# Single replacements in a nanobody against a DUF4304 protein

The target is a DUF4304 domain-containing protein from Alphaproteobacteria.

Target sequence: MFDAQAIDETALRRGFQRKGKTYWMRRTDDFVQLVNLQGSAWSSSQTYLNFGMWPLALGEPKSLAESKMMFRTRAEDLGAADPDALFDAADRLQSLRDLRAALAARSVSGLVSVELRRLLDG

Starting nanobody, numbered sequentially rather than by an antibody scheme: QVQLVETGGGLVQAGGSLRLSCAASGNIDSIAQEGWYRQAPGKQRELVAAIRPGDRTKYADSVQGRFTISRDNAKNAVYLQMNSLTPEDTAVYFCNAVGWNFALDDDRAHYWGQGTQVTVSS

Folding the sequences together gives this model.
């Protein structure tokens, strides 16, 4: 189970800005990065720590909703067992080159939109 | 979206070894976990071994130390090396992939191979 206060403390140290109660956002050279703490609809004791990215090469995102990100994943898919490990993974995914290499090495997985895949392949 | 093709099942003497292979194709970037399940007659299907991004592995207690899951990223293939086999390992073995779909929140899809019979004679 993830703790929102621990997430907030770590996120702020890593240069993320809090957006409401359960969202944190940061810009890198290539991405808007988004972290979101989500409760499970299935289990009241289950939470998910979501990570998403919008590639700035496609312009500014019109929405910062997690569901609208062009790379979408979760902490467990980044190999992150706690908030510090998630933010370490985010720090390793700051450029298109970083994401391309990580996907090719199968060190991360997630949803990749058609538009983002074209950028990664180009 | 993800297709799985299995090979390697068969008949083997107790104490012997067998290697199962599973090749994945389709939307590989979305795969969050690959693994093997098995189902013996009259029993429920159970997880045998799983591998996640970054080569993080998990094993059922009954196979720990005897079975090894691995992945060849160049071939998009997952392997199960089964050593020190006993008649209790007799089952149909299924390759499994868990991947992202486009549904928010509970956004996993399971993909299954056709199953391959492993029979361990005493």
């Amino acid at each position: 189970m993830f703790d929102a206060q621990a997430i907030d403390e770590t996120a702020l140290r890593r240069g993320f800005q809090r957006k409401g109660k359960t969202y944190w956002m940061r810009r890198t050279d290539d991405f808007v990065q988004l972290v979101n703490l989500q409760g499970s609809a299935w289990s009241s004791s289950q939470t998910y720590l979501n990570f998403g990215m919008w590639p700035l090469a496609l312009g500014e995102p019109k929405s910062l909703a997690e569901s609208k990100m062009m790379f979408r994943t979760r902490a467990e898919d980044l190999g992150a067992a706690d908030p510090d490990a998630l933010f370490d993974a985010a720090d390793r995914l700051q450029s298109l080159r970083d994401l391309r290499a990580a996907l090719a090495a199968r060190s991360v997985s997630g949803l990749v939109s058609v538009e983002l895949r074209r950028l990664l392949d180009g | 979206q993800v297709q799985l093709v299995e090979t390697g099942g068969g008949l083997v003497q107790a104490g012997g070894s067998l290697r199962l292979s599973c090749a994945a194709s389709g939307n590989i970037d979305s795969i969050a976990q690959e693994g093997w399940y098995r189902q013996a007659p009259g029993k429920q299907r159970e997880l045998v071994a799983a591998i996640r991004p970054g080569d993080r592995t998990k094993y059922a207690d009954s196979v720990q130390g005897r079975f090894t899951i691995s992945r060849d990223n160049a071939k998009n293939a997952v392997y199960l090396q089964m050593n020190s086999l006993t008649p209790e390992d007799t089952a149909v073995y299924f390759c499994n992939a868990v991947g992202w779909n486009f549904a928010l929140d509970d956004d996993r899809a399971h993909y299954w191979g056709q199953g391959t019979q492993v029979t361990v004679s005493s």

All structures and binding outcomes here are predictions, with no measurements behind them.

## R56N

In the binder's CDR2, R56 hydrogen-bonds to the backbone of target E76. Replacing it with asparagine is predicted to be damaging, so R56 stays. The mutant cannot be placed reliably on the target, leaving its contacts unknown. Asparagine can also donate a hydrogen bond, but it may be too short to reach this one.

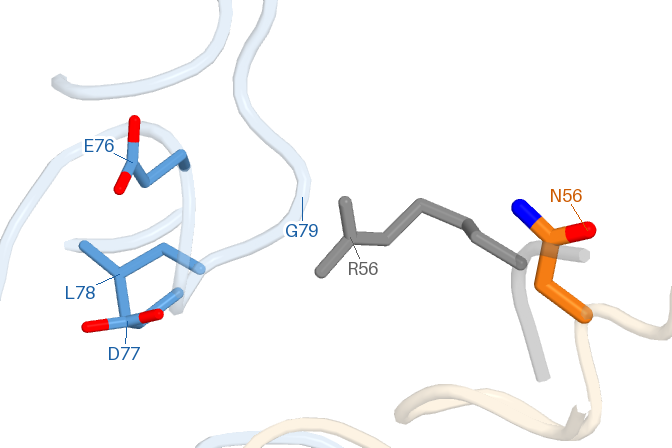
R56N near target E76, D77, L78 and G79, with the old side chain gray, the new one orange and target residues blue. Dashes in these pictures mark polar contacts in a single prediction; the text counts only contacts that most of the models share.

## N27D

Binder N27, in CDR1, hydrogen-bonds to target R117, and aspartate keeps its shape while adding a negative charge. The mutant comes out far behind in the prediction and is dropped. No dependable binding geometry emerges. An acid near an arginine looks attractive on paper, so the original contact does not explain the loss.

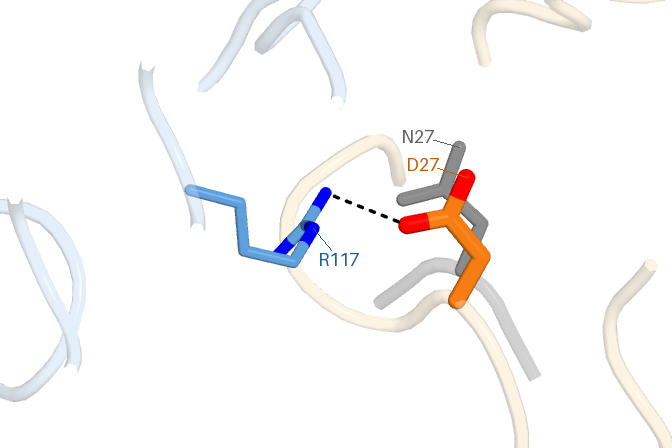
N27D beside target R117.

## F102P

F102 in the binder's CDR3 rests against target L111. Proline here is predicted to stabilize the complex, and this mutant becomes the best design so far. P102 still lies against L111, so that contact needs no aromatic ring. Because proline restricts the backbone, it may hold the loop in a shape suited to binding.

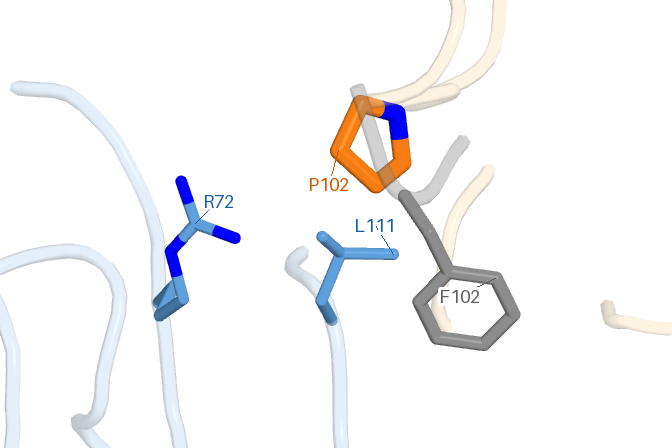
F102P with target R72 and L111.

## W100M

Binder W100, also in CDR3, lies across target T73, R74, G110 and L111 and hydrogen-bonds to D77. Methionine is predicted to be tolerated, with no clear gain, so W100 stays. M100 touches target R72, T73, D77, G110 and L111 but makes no hydrogen bond. Its flexible chain seems to cover the patch about as usefully as the indole does.

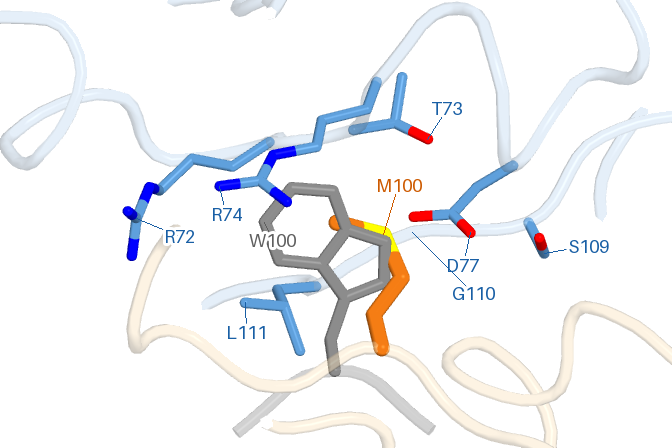
W100M among target R72, T73, R74, D77, G110 and L111.

## P102Y

This replacement puts tyrosine where binder P102 meets target L111. It comes out behind in the prediction, and proline is kept. The mutant's placement is too uncertain to read contacts from. With both phenylalanine and tyrosine trailing proline, a compact residue or a constrained backbone probably matters more here than aromatic surface.

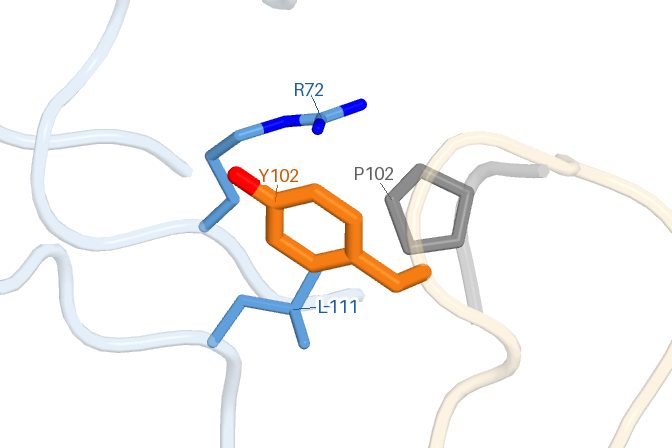
P102Y with target R72 and L111.

## R56Y

Binder R56, the hydrogen-bond partner of the target E76 backbone, now becomes tyrosine. The replacement is predicted to destabilize the complex and is discarded. Y56 loses that bond and only grazes target G79. Since a small amide and a large ring both fall short, arginine's reach or its charge near an acidic stretch may be what counts.

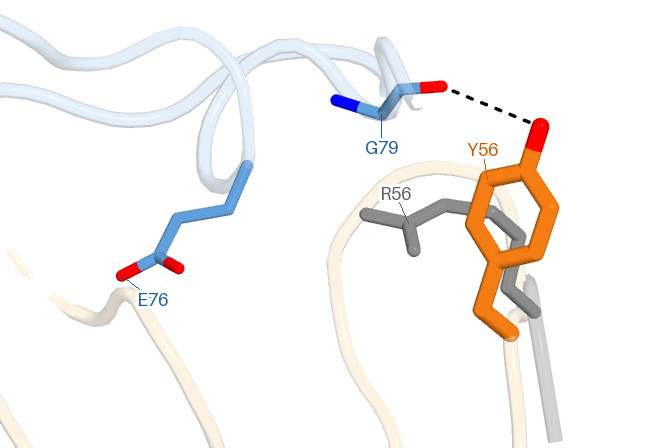
R56Y near target E76 and G79.

## S30D

S30 in the binder's CDR1 only brushes target S109 and G110. Aspartate here is predicted to be severely damaging, so serine remains. The mutant has no trustworthy modelled position on the target. One possibility is that a charged group so close to the target loop gives up water without finding a partner.

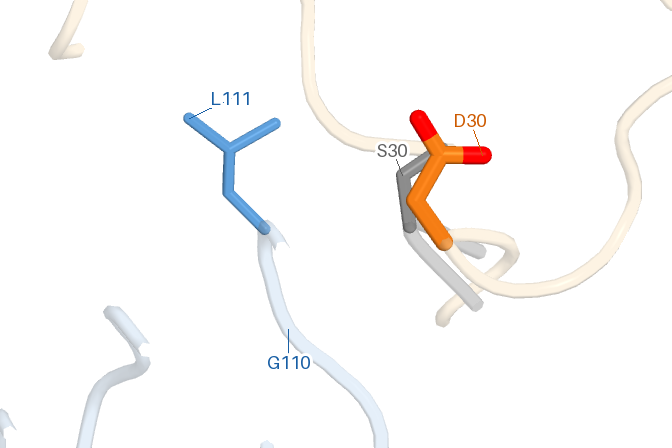
S30D beside target G110 and L111.

## G54P

Binder G54, in CDR2, shares a backbone-to-backbone hydrogen bond with target R106. The proline mutant comes out behind in the prediction and is not kept. P54 makes no lasting contact, and neighbouring P53 loses its packing against target V108, although binder N73 gains packing against target A105. Proline lacks both an amide hydrogen and glycine's flexibility, and either could account for the lost bond.

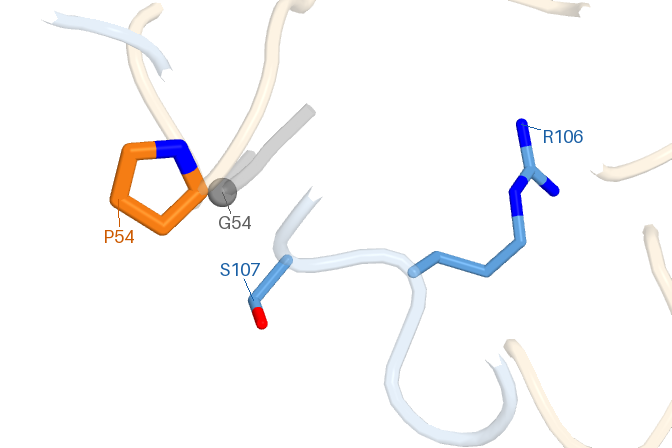
G54P next to target R106 and S107.

## D107Y

In the binder's CDR3, D107 forms a salt bridge with target R74. With tyrosine in its place, the mutant comes out level in the prediction, and D107 is retained. Y107 lies against R74 instead. Aromatic rings often pair well with arginine, so this packing may make up for the missing charge pair.

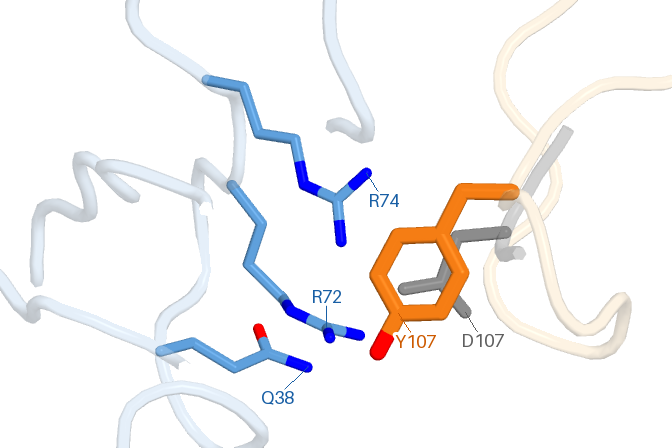
D107Y with target Q38, R72 and R74.

## W100R

Arginine replaces binder W100, which covers target T73, R74, G110 and L111 and hydrogen-bonds to D77. The replacement is predicted to be advantageous and joins P102 in the best design so far.

R100 gives up the D77 bond but keeps the packing against target R74 and L111, and it reaches target E66 to form a salt bridge. That bridge probably outweighs the cost of sitting near the target's positive R72 and R74. Methionine offers packing alone and no gain, which supports a role for the charged tip.

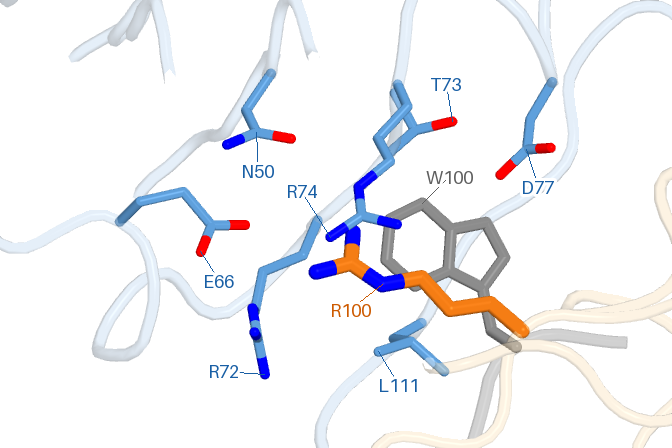
W100R among target E66, R72, T73, R74, D77 and L111.

## G54P again

With R100 now in place, proline again replaces binder G54, the backbone partner of target R106. It is predicted to destabilize the complex greatly, and glycine stays. P54 again finds no steady partner. In CDR1, I28 loses its packing against target R106 and D29 against target V112, while binder R108 is no longer close to target R74. A distorted CDR2 turn may therefore shift how the other loops sit.

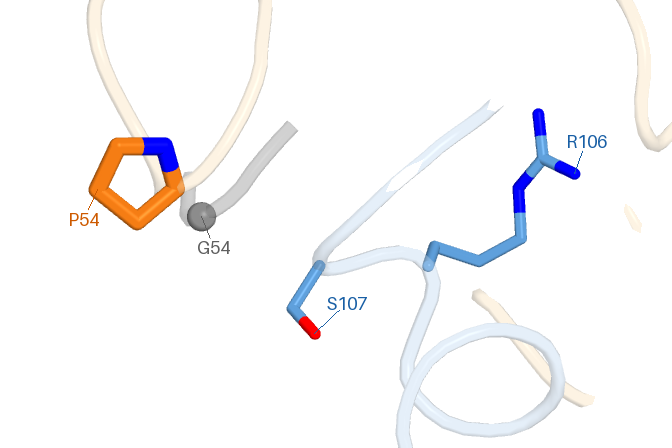
G54P in the R100 design, with target R106 and S107.

## E34Q

Binder E34, in CDR1, forms a salt bridge with target R106, and glutamine removes its charge at nearly the same size. The mutant falls far behind in the prediction and is set aside. Its contacts cannot be assigned with confidence, but so large a loss from so small a change suggests that the charge pair is important.

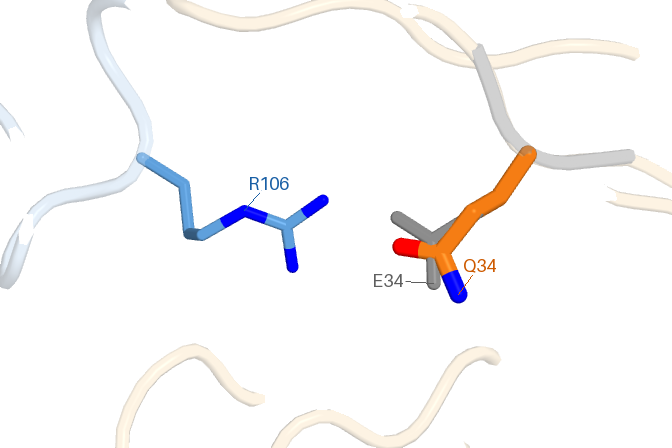
E34Q laid onto the earlier design's pose, with target R106.

## S30D again

In the best design so far, binder S30 lightly touches target S109, G110 and L111. Aspartate is once more predicted to be highly damaging and is rejected. Again no reliable arrangement of the complex emerges. The same result in two backgrounds suggests that this spot has little room for extra bulk or negative charge, however faint serine's contacts look.

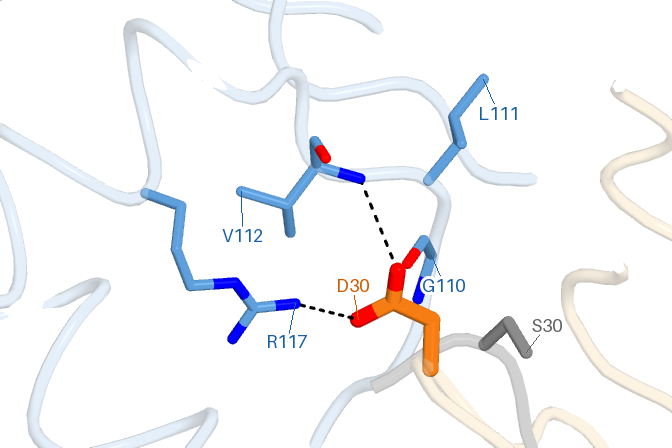
S30D near target G110, L111, V112 and R117.

## I31V

I31 in the binder's CDR1 uses its backbone to hydrogen-bond to target S109. Shortening it to valine is predicted to be tolerated without benefit, so I31 stays. The V31 backbone bonds to target R106 instead. Both contacts run through the main chain, which may be why trimming the side chain matters little.

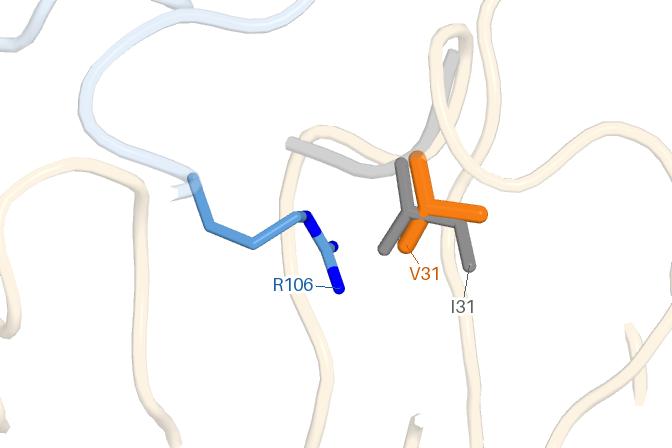
I31V beside target R106.

## P53V

Binder P53, in CDR2, sits against target S107 and V108. The valine mutant comes out ahead in the prediction and becomes the best design so far.

V53 packs against target R106 and V108. Elsewhere, binder I31 gains a backbone hydrogen bond to target R106, and binder D105 settles against target W42. Valine may keep a hydrophobic contact while freeing the backbone to fit better. A similar bond to R106 appears in I31V without any gain, so that bond alone is unlikely to be the explanation.

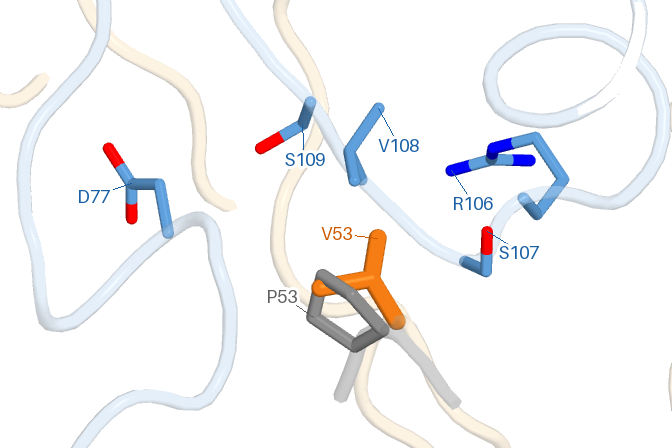
P53V with target D77, R106, S107, V108 and S109.

## N101S

N101 in the binder's CDR3 has no consistent contact with the target. Serine is predicted to leave the stability of the complex about unchanged and is not carried forward. S101 just skims target L111. Binder D105 trades its packing against target W42 for a backbone hydrogen bond to target R74. Binder D106 gains a hydrogen bond and packing with target S40, while binder D107 loses its salt bridge and packing with R74. These gains and losses plausibly cancel.

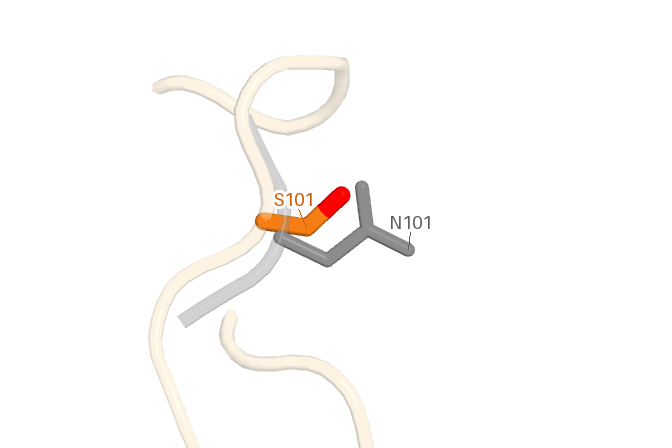
N101S, with no target residue close enough to be drawn.

## A103G

Binder A103, another CDR3 residue without a steady target partner, becomes glycine. The mutant draws level in the prediction, and alanine is kept. G103 makes no lasting contact either, so the methyl group probably adds little to the interface.

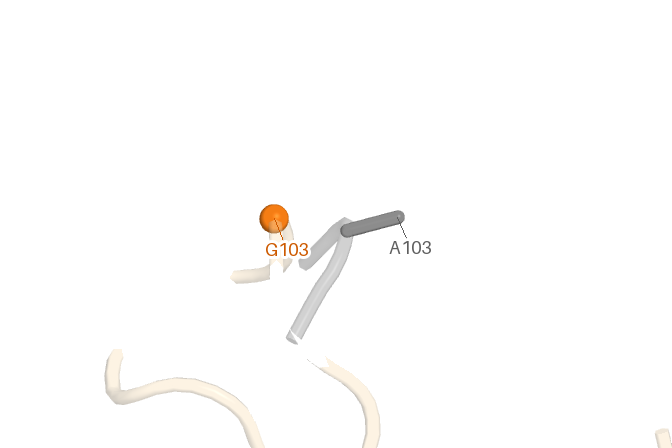
A103G, with no target residue near enough to be shown.

## The final design and what the target wants

The best design overall carries P53V, W100R and F102P. It comes out far ahead of the starting nanobody in the prediction, though its interface is modelled with only moderate confidence.

Final sequence: QVQLVETGGGLVQAGGSLRLSCAASGNIDSIAQEGWYRQAPGKQRELVAAIRVGDRTKYADSVQGRFTISRDNAKNAVYLQMNSLTPEDTAVYFCNAVGRNPALDDDRAHYWGQGTQVTVSS

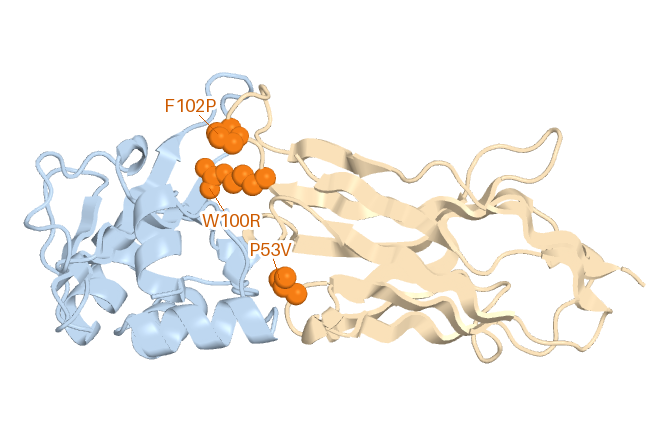
The whole final complex, with the target pale blue, the binder pale orange and the side chains that differ from the start as orange spheres.

The predictions favor a binder that surrounds target R106 and follows the loop from there to V112. Binder E34 supplies a negative charge for R106, while I28, V53 and framework residues R71 and N73 pack around it. Backbone hydrogen bonds tie binder I31 and G54 to target R106, and binder D29 and S30 to target G110. In CDR2, valine is favored at 53 and glycine at 54.

In CDR3, the predictions favor a long, positive side chain at 100 that can pack against target R74 and L111 and still reach E66, along with a compact proline at 102. Binder R108 pairs with target E76 and D77, though no mutant tests it. Binder position 107 can meet target R74 with either aspartate or tyrosine, and positions 31, 101 and 103 tolerate the smaller residues tried.

The changes to avoid in the binder are aspartate at 27 or 30, loss of the charge at 34, proline at 54 and aromatic rings at 102. Arginine is also favored over asparagine or tyrosine at 56, although in the final model it is binder R52 that bonds to the target E76 backbone.